The surface this nanobody covers is a stretch of β-strands and adjoining loops on a YhcH/YjgK/YiaL family protein from Bacillaceae. It mixes many acidic side chains with aromatic, aliphatic and a few basic ones. Every structure and binding outcome described here is computed, not measured.

Target sequence: MIVNHISQYNSYKGINEKFDKAFEYIQNTNVDHLEPGSYELEGEELFLNVVEYETKNAEERVWESHKKYIDIQIILEGKEFIGYELFDRMTIKEDYNEENDIYFLEGNLQSRVLLQKGDFIICYPQDAHMAGMMVNGQEKVRKAVFKVKL

Starting nanobody sequence: QVQLQESGGGLVQAGGSLRLSCTVSGRIPRSNDMGWFRQAAGKGREFVAAMGWSSGKTYHTDSVKGRFTISKDSAKNTMYLQMNSLKPEDTAVYYCAHIVGLHIPDGDFEVLNWGQGTQVTVSS

This is the structural model for those sequences.
Amino acid sequence: MIVNHISQYNSYKGINEKFDKAFEYIQNTNVDHLEPGSYELEGEELFLNVVEYETKNAEERVWESHKKYIDIQIILEGKEFIGYELFDRMTIKEDYNEENDIYFLEGNLQSRVLLQKGDFIICYPQDAHMAGMMVNGQEKVRKAVFKVKL
Amino acid sequence: QVQLQESGGGLVQAGGSLRLSCTVSGRIPRSNDMGWFRQAAGKGREFVAAMGWSSGKTYHTDSVKGRFTISKDSAKNTMYLQMNSLKPEDTAVYYCAHIVGLHIPDGDFEVLNWGQGTQVTVSS
């Protein structure tokens, strides 16, 4: 798991070629005009989902993890807390859904980080996460989610 | 980009039926699910029903289970919501959506794309 602001990405260059491509794309795009949708950067190897939703209480959110893809999540508008836990410390709530590349999990919320505009988190398959938790009440979040194939 | 267009809304008496359609244009991303949401006046948008695009598996919120049925016609790129036994409390603007993160018990979804909405009004 990696958490930082997009302005600090140079410290992580060279870890993964597709991370470098994803961050180059987002830095060269006017994010205020990046609308919800699905965008292909390199076919199934690298694509972008721009999503929007309202933040909710932690009790209304669900833990998830992925198996085939690494998530790079970048806040474009709004703010949220995201919970983190090691996958091996979680209980599987629903069996792996291959269509959506997702596990749903159960566990305690012990660690969380605040993500604001320009903050990113990189979640590997071992990084269980619970996104979309409200900070100071319910608000709209627009988020870039890059999917990097393993 | 994917575009979503709802149709089939209107005025209907309580106990009646309507069928909503959502026509999808553009390239549908693999592994994206589809859903119906509704928004009554003065309330937030609420989840109604969802389906896996490839699997065809469906989920309906409890308040509509047994009355509403989500379905698709892949040849026409169209999703449907058949609404039977309509009640005044079903009055809302209905939206179709592309969603990710389908979690069957809780309707915990992130929306990729919204339709423009279609009004359904159920008179008593």
């Amino acid at each position: 798991m990696i958490v930082n602001h997009i302005s600090q990405y140079n410290s992580y260059k060279g870890i993964n070629e597709k991370f470098d491509k994803a961050f180059e794309y987002i830095q060269n795009t006017n994010v205020d005009h990046l609308e919800p949708g699905s965008y292909e950067l390199e076919g199934e190897e690298l694509f972008l989902n721009v999503v929007e939703y309202e933040t909710k209480n932690a009790e209304e959110r669900v833990w998830e993890s992925h198996k085939k893809y690494i998530d790079i999540q970048i806040i474009l508008e709004g703010k949220e807390f995201i919970g983190y836990e090691l996958f091996d410390r979680m209980t599987i709530k629903e069996d792996y859904n291959e269509e959506n590349d997702i596990y749903f999990l159960e566990g305690n919320l012990q660690s969380r980080v605040l993500l604001q505009k320009g903050d990113f988190i990189i979640c590997y398959p071992q990084d269980a996460h619970m996104a979309g938790m409200m900070v100071n009440g319910q608000e709209k979040v627009r988020k870039a989610v890059f999917k990097v194939k393993l | 980009q994917v575009q979503l267009q709802e149709s089939g809304g209107g005025l209907v008496q309580a106990g009646g039926s309507l069928r909503l359609s959502c026509t999808v244009s553009g390239r549908i991303p693999r592994s994206n699910d589809m859903g119906w949401f509704r928004q009554a006046a003065g309330k937030g948008r609420e989840f109604v029903a969802a389906m896996g695009w490839s699997s065809g598996k469906t989920y309906h919120t409890d308040s509509v289970k047994g009355r509403f049925t989500i379905s698709k016609d892949s040849a026409k790129n169209t999703m449907y919501l058949q609404m039977n036994s309509l009640k005044p409390e079903d009055t809302a603007v209905y939206y179709c959506a592309h969603i990710v993160g389908l979690h069957i018990p809780d309707g915990d979804f992130e929306v990729l794309n919204w339709g423009q909405g279609t009004q359904v009004t159920v008179s008593s």

Numbering is sequential along each chain, and edits are always to the binder. At the start, CDR1 holds the target's Glu40 and Glu44 through Arg27 and Arg30, while CDR3 lies across the target's Val51, Tyr53, Val62 and Phe104. This is the first working design.

The first trial pairs Pro29→Leu with Val100→Thr and is predicted to weaken binding. Pro29 only grazes the target's Ser38, and Val100 its Val51. The variant has no reliable modelled pose, and such faint original contacts do not explain the loss.

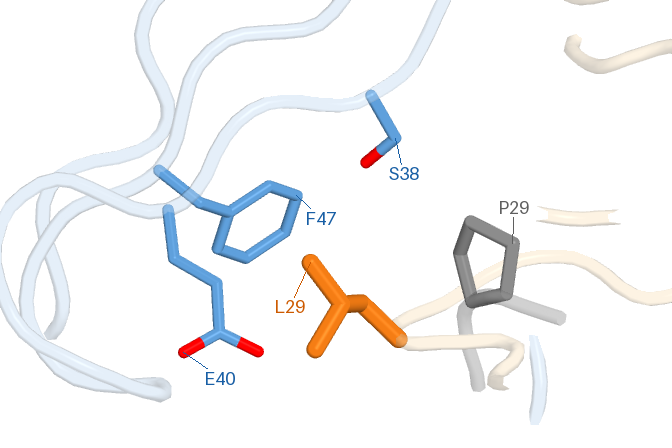
Pro29→Leu near target Ser38, Glu40 and Phe47, with the old side chain gray, the new one orange and target residues blue. Throughout, dashed lines are the polar contacts of just the one model drawn; some don't hold up in repeat predictions, and the text doesn't count them.

With Asp33→Glu, Gly52→Ser, Leu102→Ile and Val111→Leu, predicted affinity is lower. In the working design, Asp33 hydrogen-bonds to the target's Asn100, and Val111 pairs backbone to backbone with its Glu52. These modest changes of shape may disturb that fit, but the variant's placement is too uncertain to tell.

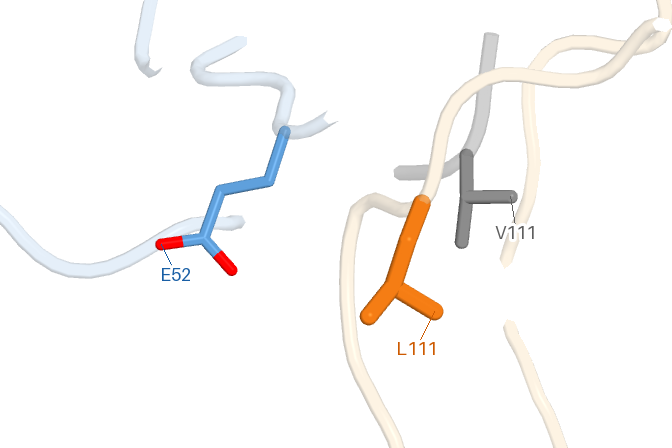
Val111→Leu beside target Glu52.

Ser31→Thr, Asp33→Ser, Glu110→Trp and Leu112→Gln together are predicted to be very harmful. Glu110 normally rests on the target's Val51 and Tyr53 and pairs with its Lys143, while Leu112 covers its Gly37, Asn49 and Val51. No dependable pose emerges, though removing that charge and making the leucine polar are plausible costs.

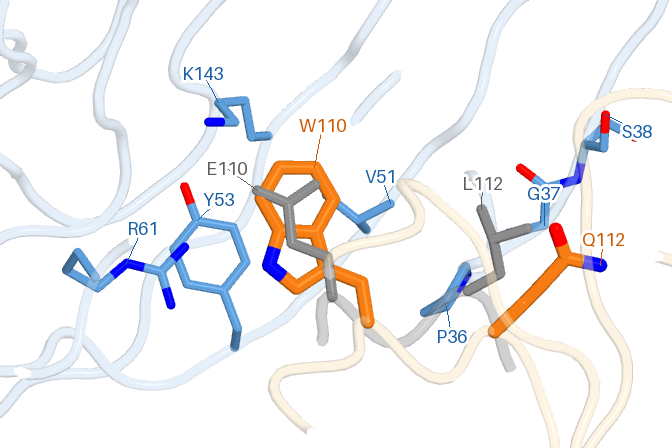
Leu112→Gln and Glu110→Trp near target Gly37, Val51, Tyr53 and Lys143.

The next trial combines Pro29→Leu, Arg30→Ser, Asn32→Gln and Asp108→Leu, and the modelled interaction gets much stronger. Leu29 lies against the target's Glu40, Glu44 and Phe47. Ser30 replaces the salt bridge to target Glu44 with backbone and side-chain hydrogen bonds. Gln32, longer than asparagine, hydrogen-bonds to the target's Ser38 and Asn49. Leu108 gives up the aspartate's bonds to target Arg61 and Val62 and merely brushes them.

A closer CDR1 fit probably outweighs the lost charge pairs, although no edit can be credited alone. Leu29 also appeared in the first trial, so its companions evidently matter. All four edits enter the working design.

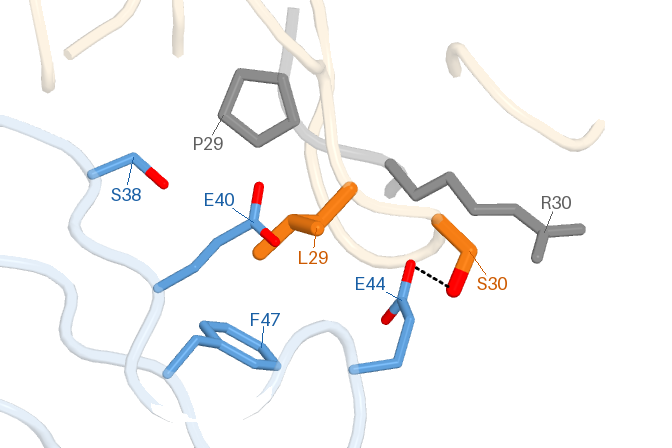
Arg30→Ser and Pro29→Leu with target Ser38, Glu40, Glu44 and Phe47.

Predicted affinity is far lower with Arg27→Pro, Gln32→Glu, Val100→Gln and Leu102→Tyr. The set removes Arg27's salt bridges to the target's Glu40 and Glu44, and puts a negative charge where Gln32 bonds to its Ser38 and Asn49. Both could be costly on an acidic surface, but the variant cannot be placed with confidence.

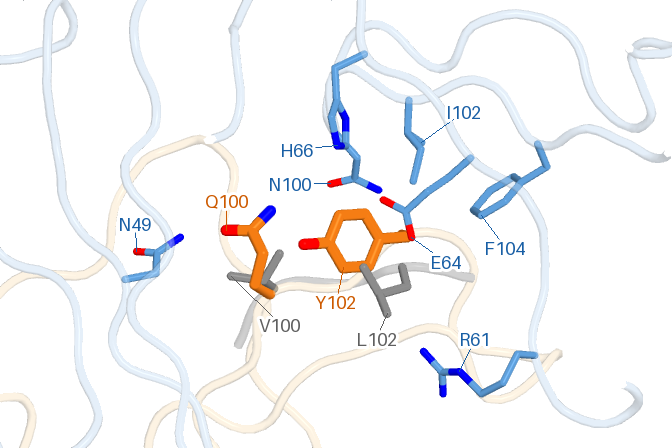
Leu102→Tyr and Val100→Gln near target Asn49, Glu64, Ile102 and Phe104.

Arg27→Lys, Ser31→Arg, Asp33→Ala and Ser55→Leu are predicted to weaken binding greatly. Lys27 scarcely reaches the target's Glu40, and Ala33 loses the hydrogen bond to its Asn100, while Leu55 stays against its Glu99. Arg31 leans on the target's Tyr69 but comes close to its Lys68. That suggests repulsion: even an acidic face has spots that may reject a positive charge.

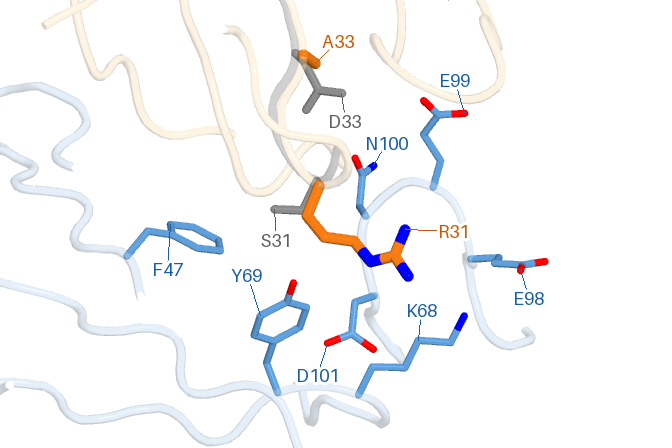
Ser31→Arg and Asp33→Ala near target Lys68, Tyr69 and Asn100.

The CDR2 pair Gly52→Tyr and Ser54→Arg is predicted to strengthen binding. Neither original residue makes lasting contact. Now the Tyr52 ring rests on the target's Asn100, and Arg54 forms a salt bridge with its Glu44 while lying along its Glu99. The binder's Ser30 also settles against target Phe47 and Tyr69, losing its side-chain hydrogen bond. Longer side chains appear to bring idle positions within reach of the target, and both edits join the working design.

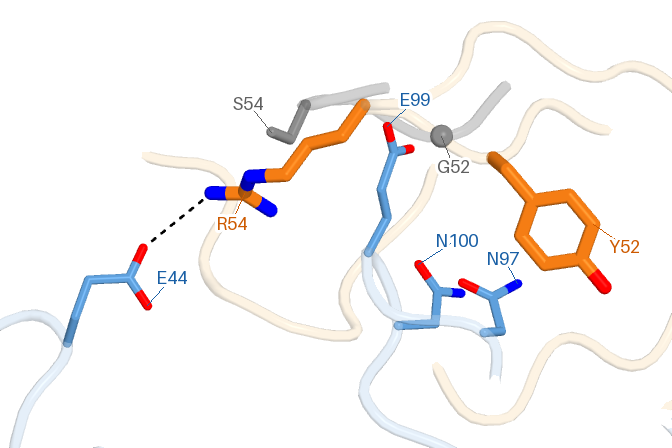
Ser54→Arg and Gly52→Tyr with target Glu44, Glu99 and Asn100.

Arg27→Lys, Ser31→Thr, Tyr52→Trp and Asp106→Gly are predicted to be harmless, though no improvement, and are not kept. Lys27 again loses the salt bridge to target Glu40, so that loss alone is unlikely to explain the earlier drop. Thr31 still touches the target's Asn100, without a hydrogen bond, and Trp52 shifts onto its Glu99. Asp106 has little contact to lose.

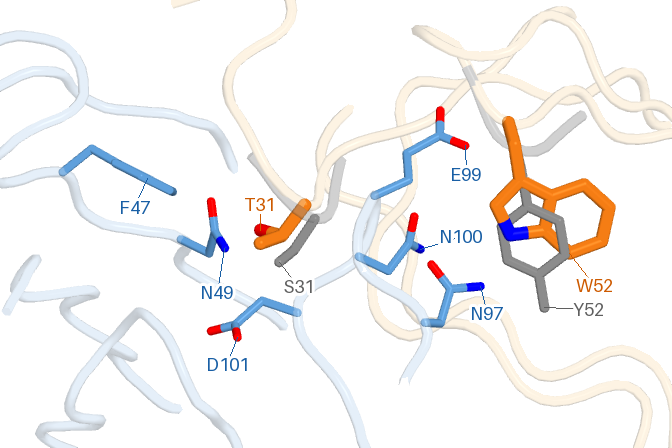
Ser31→Thr and Tyr52→Trp near target Glu99 and Asn100.

The modelled interaction gets much weaker with Gln32→Lys, Arg54→Ala, Ser55→Arg and Leu108→Phe. Lys32 abandons the hydrogen bonds to the target's Ser38 and Asn49, Ala54 loses the salt bridge to its Glu44, and Arg55 no longer bonds to its Glu99. Phe108 spreads over the target's Tyr53, Lys56, Arg61 and Gly132, but this wider CDR3 contact apparently cannot offset the losses in the other loops.

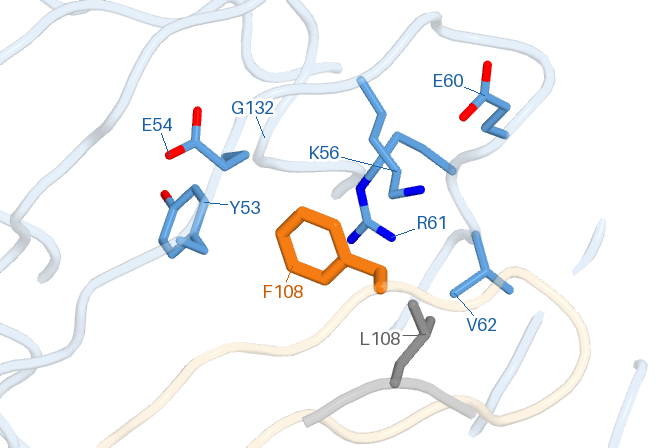
Leu108→Phe among target Tyr53, Lys56, Arg61 and Gly132.

Ser31→Asn, Gln32→Asn, Asp106→Leu and Leu108→Asn are predicted to be harmful. Asn32 keeps the hydrogen bonds to the target's Ser38 and Asn49, so these do not strictly need glutamine's length. However, Asn31 loses the bond to the backbone of target Asn100, and polar Asn108 largely lets go of target Val62. Leu106 adds almost nothing. The lost nonpolar contact may contribute to the decline.

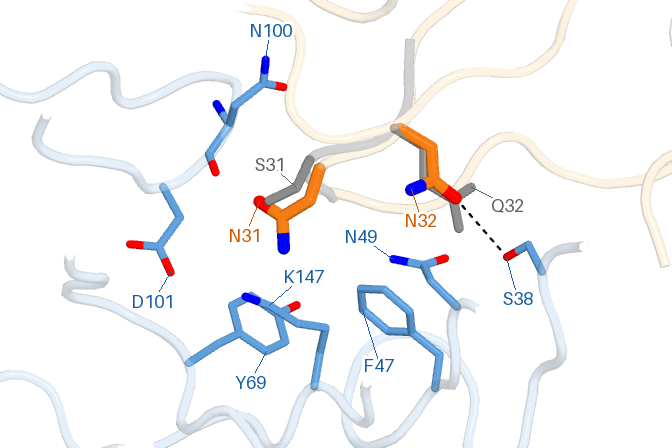
Ser31→Asn and Gln32→Asn with target Ser38, Asn49 and Asn100.

With Leu29→Arg, Val100→Phe, His103→Arg and Leu108→Arg, predicted affinity is much lower. Arg29 forms salt bridges with the target's Glu40 and Glu44, but the binder's Arg27 and Arg54 lose theirs, as though competing for the same partners. Phe100 adds contact with target Asn49, Val51 and Val145. Arg103 pairs with the target's Glu94 yet approaches its Lys93, and Arg108 sits near its Lys56 and Arg61. Repulsion there probably adds to the cost.

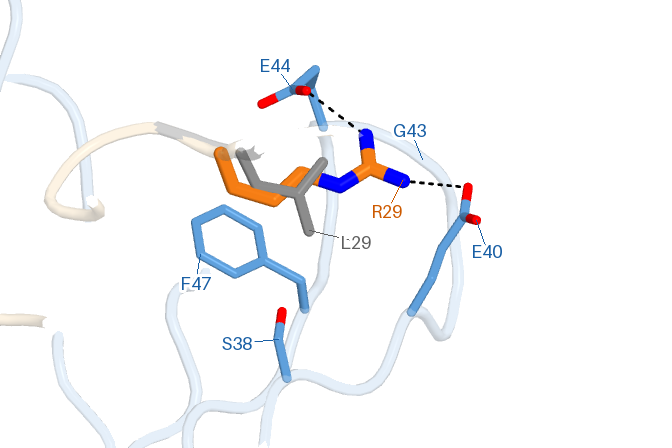
Leu29→Arg beside target Glu40, Glu44 and Phe47.

The set Ser30→Gly, Asp33→Met, Tyr52→Arg and Val111→Ile is predicted to weaken binding sharply. Gly30 loses the backbone bond to the target's Glu44 and the contact with its Phe47 and Tyr69. Met33 lets go of target Asn100, although Arg52 gains a hydrogen bond to it, and Ile111 remains peripheral. Glycine may leave CDR1 too flexible and poorly seated.

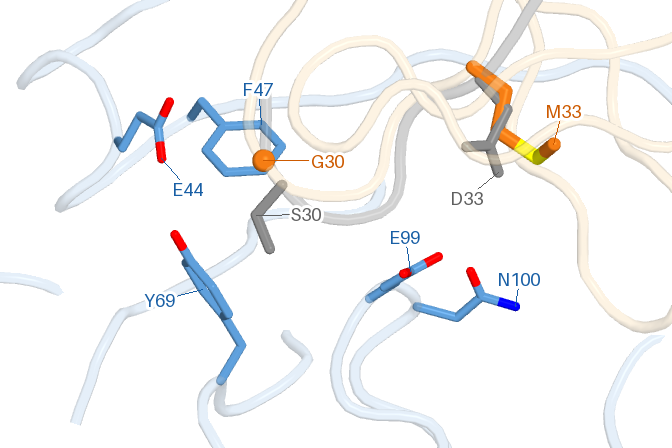
Ser30→Gly and Asp33→Met near target Glu44, Phe47, Tyr69 and Asn100.

Arg27→Tyr, Leu29→Gln, Asp33→Phe and Glu110→Val make the modelled interaction far weaker. The variant has no trustworthy pose. It alters both Leu29, which covers the target's Phe47, and Glu110, which lies on its Val51 and Tyr53, so it may loosen CDR1 and CDR3 at once.

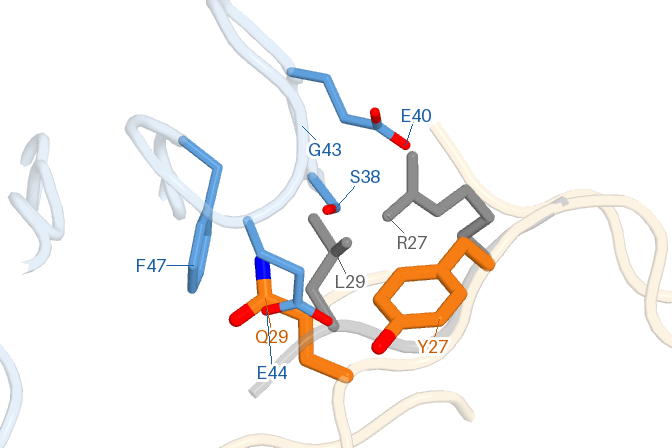
Leu29→Gln and Arg27→Tyr, laid onto the working design's pose, near target Glu40, Glu44 and Phe47.

Predicted affinity is essentially unchanged by Arg27→Tyr, Ser30→Val, Asp33→Leu and Tyr52→Ser, so the working design stays. Tyr27 loses the salt bridge to target Glu40, and Leu33 the hydrogen bond to target Asn100. Yet Val30 keeps contact with the target's Glu44, Phe47 and Tyr69, and Ser52 supplies its own hydrogen bond to that asparagine. Such compensation may explain why Asp33 can be replaced here.

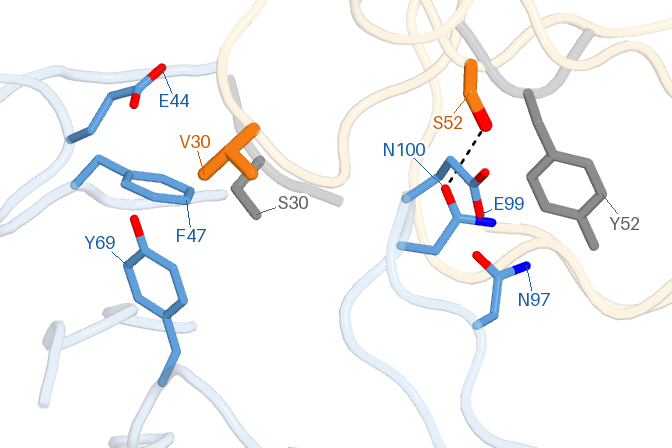
Ser30→Val and Tyr52→Ser with target Glu44, Phe47, Tyr69, Glu99 and Asn100.

Asp33→Tyr, Ser55→Lys, Val100→Met and Leu108→Met are predicted to be strongly harmful. Tyr33 and Lys55 still touch the target's Asn100 and Glu99, respectively, but lose their hydrogen bonds. Met100 adds contact with target Asn49 and Val51, and Met108 with target Phe104. Meanwhile the binder's Ser30 leaves target Phe47 and Tyr69, suggesting that the added bulk shifts CDR1 from its seat.

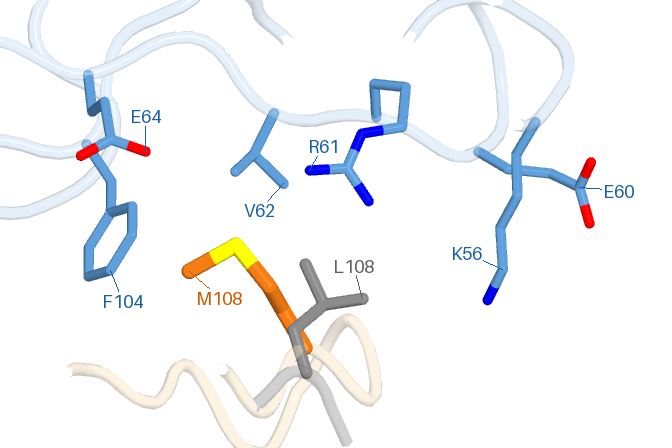
Leu108→Met near target Val62 and Phe104.

The best design overall carries Pro29→Leu, Arg30→Ser, Asn32→Gln, Gly52→Tyr, Ser54→Arg and Asp108→Leu. Its predicted affinity is far higher than the starting design's, and its interface is modelled with confidence.

Final nanobody sequence: QVQLQESGGGLVQAGGSLRLSCTVSGRILSSQDMGWFRQAAGKGREFVAAMYWRSGKTYHTDSVKGRFTISKDSAKNTMYLQMNSLKPEDTAVYYCAHIVGLHIPDGLFEVLNWGQGTQVTVSS

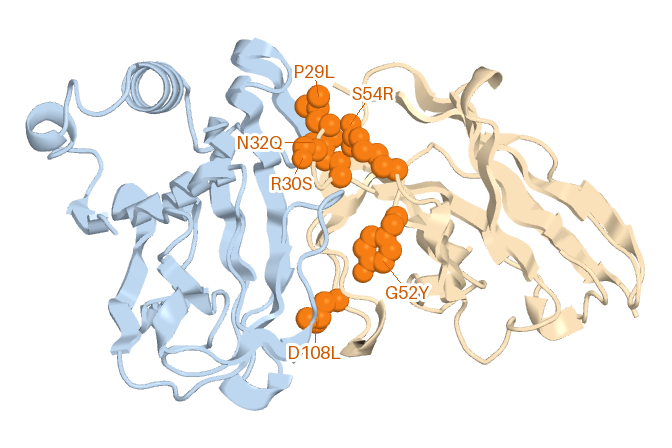
The whole final complex, with the target pale blue, the binder pale orange and side chains that differ from the start as orange spheres.

Because the edits came in groups, the lessons for single positions are inferences. The predictions favor a CDR1 seated closely on the target's Glu44, Phe47 and Tyr69, with leucine at binder position 29, serine or valine at 30, a small polar residue at 31 and a neutral amide at 32 facing target Ser38 and Asn49. In CDR2, they favor arginine at 54 reaching target Glu44 and serine at 55 beside target Glu99. Position 52 accepts tyrosine, tryptophan or serine in suitable company, and 27 and 106 also allow some change.

In CDR3, the favored residues are His103 against target Glu94 and Phe104, Leu108 on target Val62, Glu110 across target Val51 and Tyr53, and Leu112 over target Gly37 and Asn49. The predictions argue against positive charge near the target's Lys56, Arg61, Lys68 or Lys93, and against crowding extra arginines around its Glu40 and Glu44. They also disfavor glycine at binder position 30, replacing the binder's Val100, and giving up hydrogen bonding to the target's Asn100 without a substitute.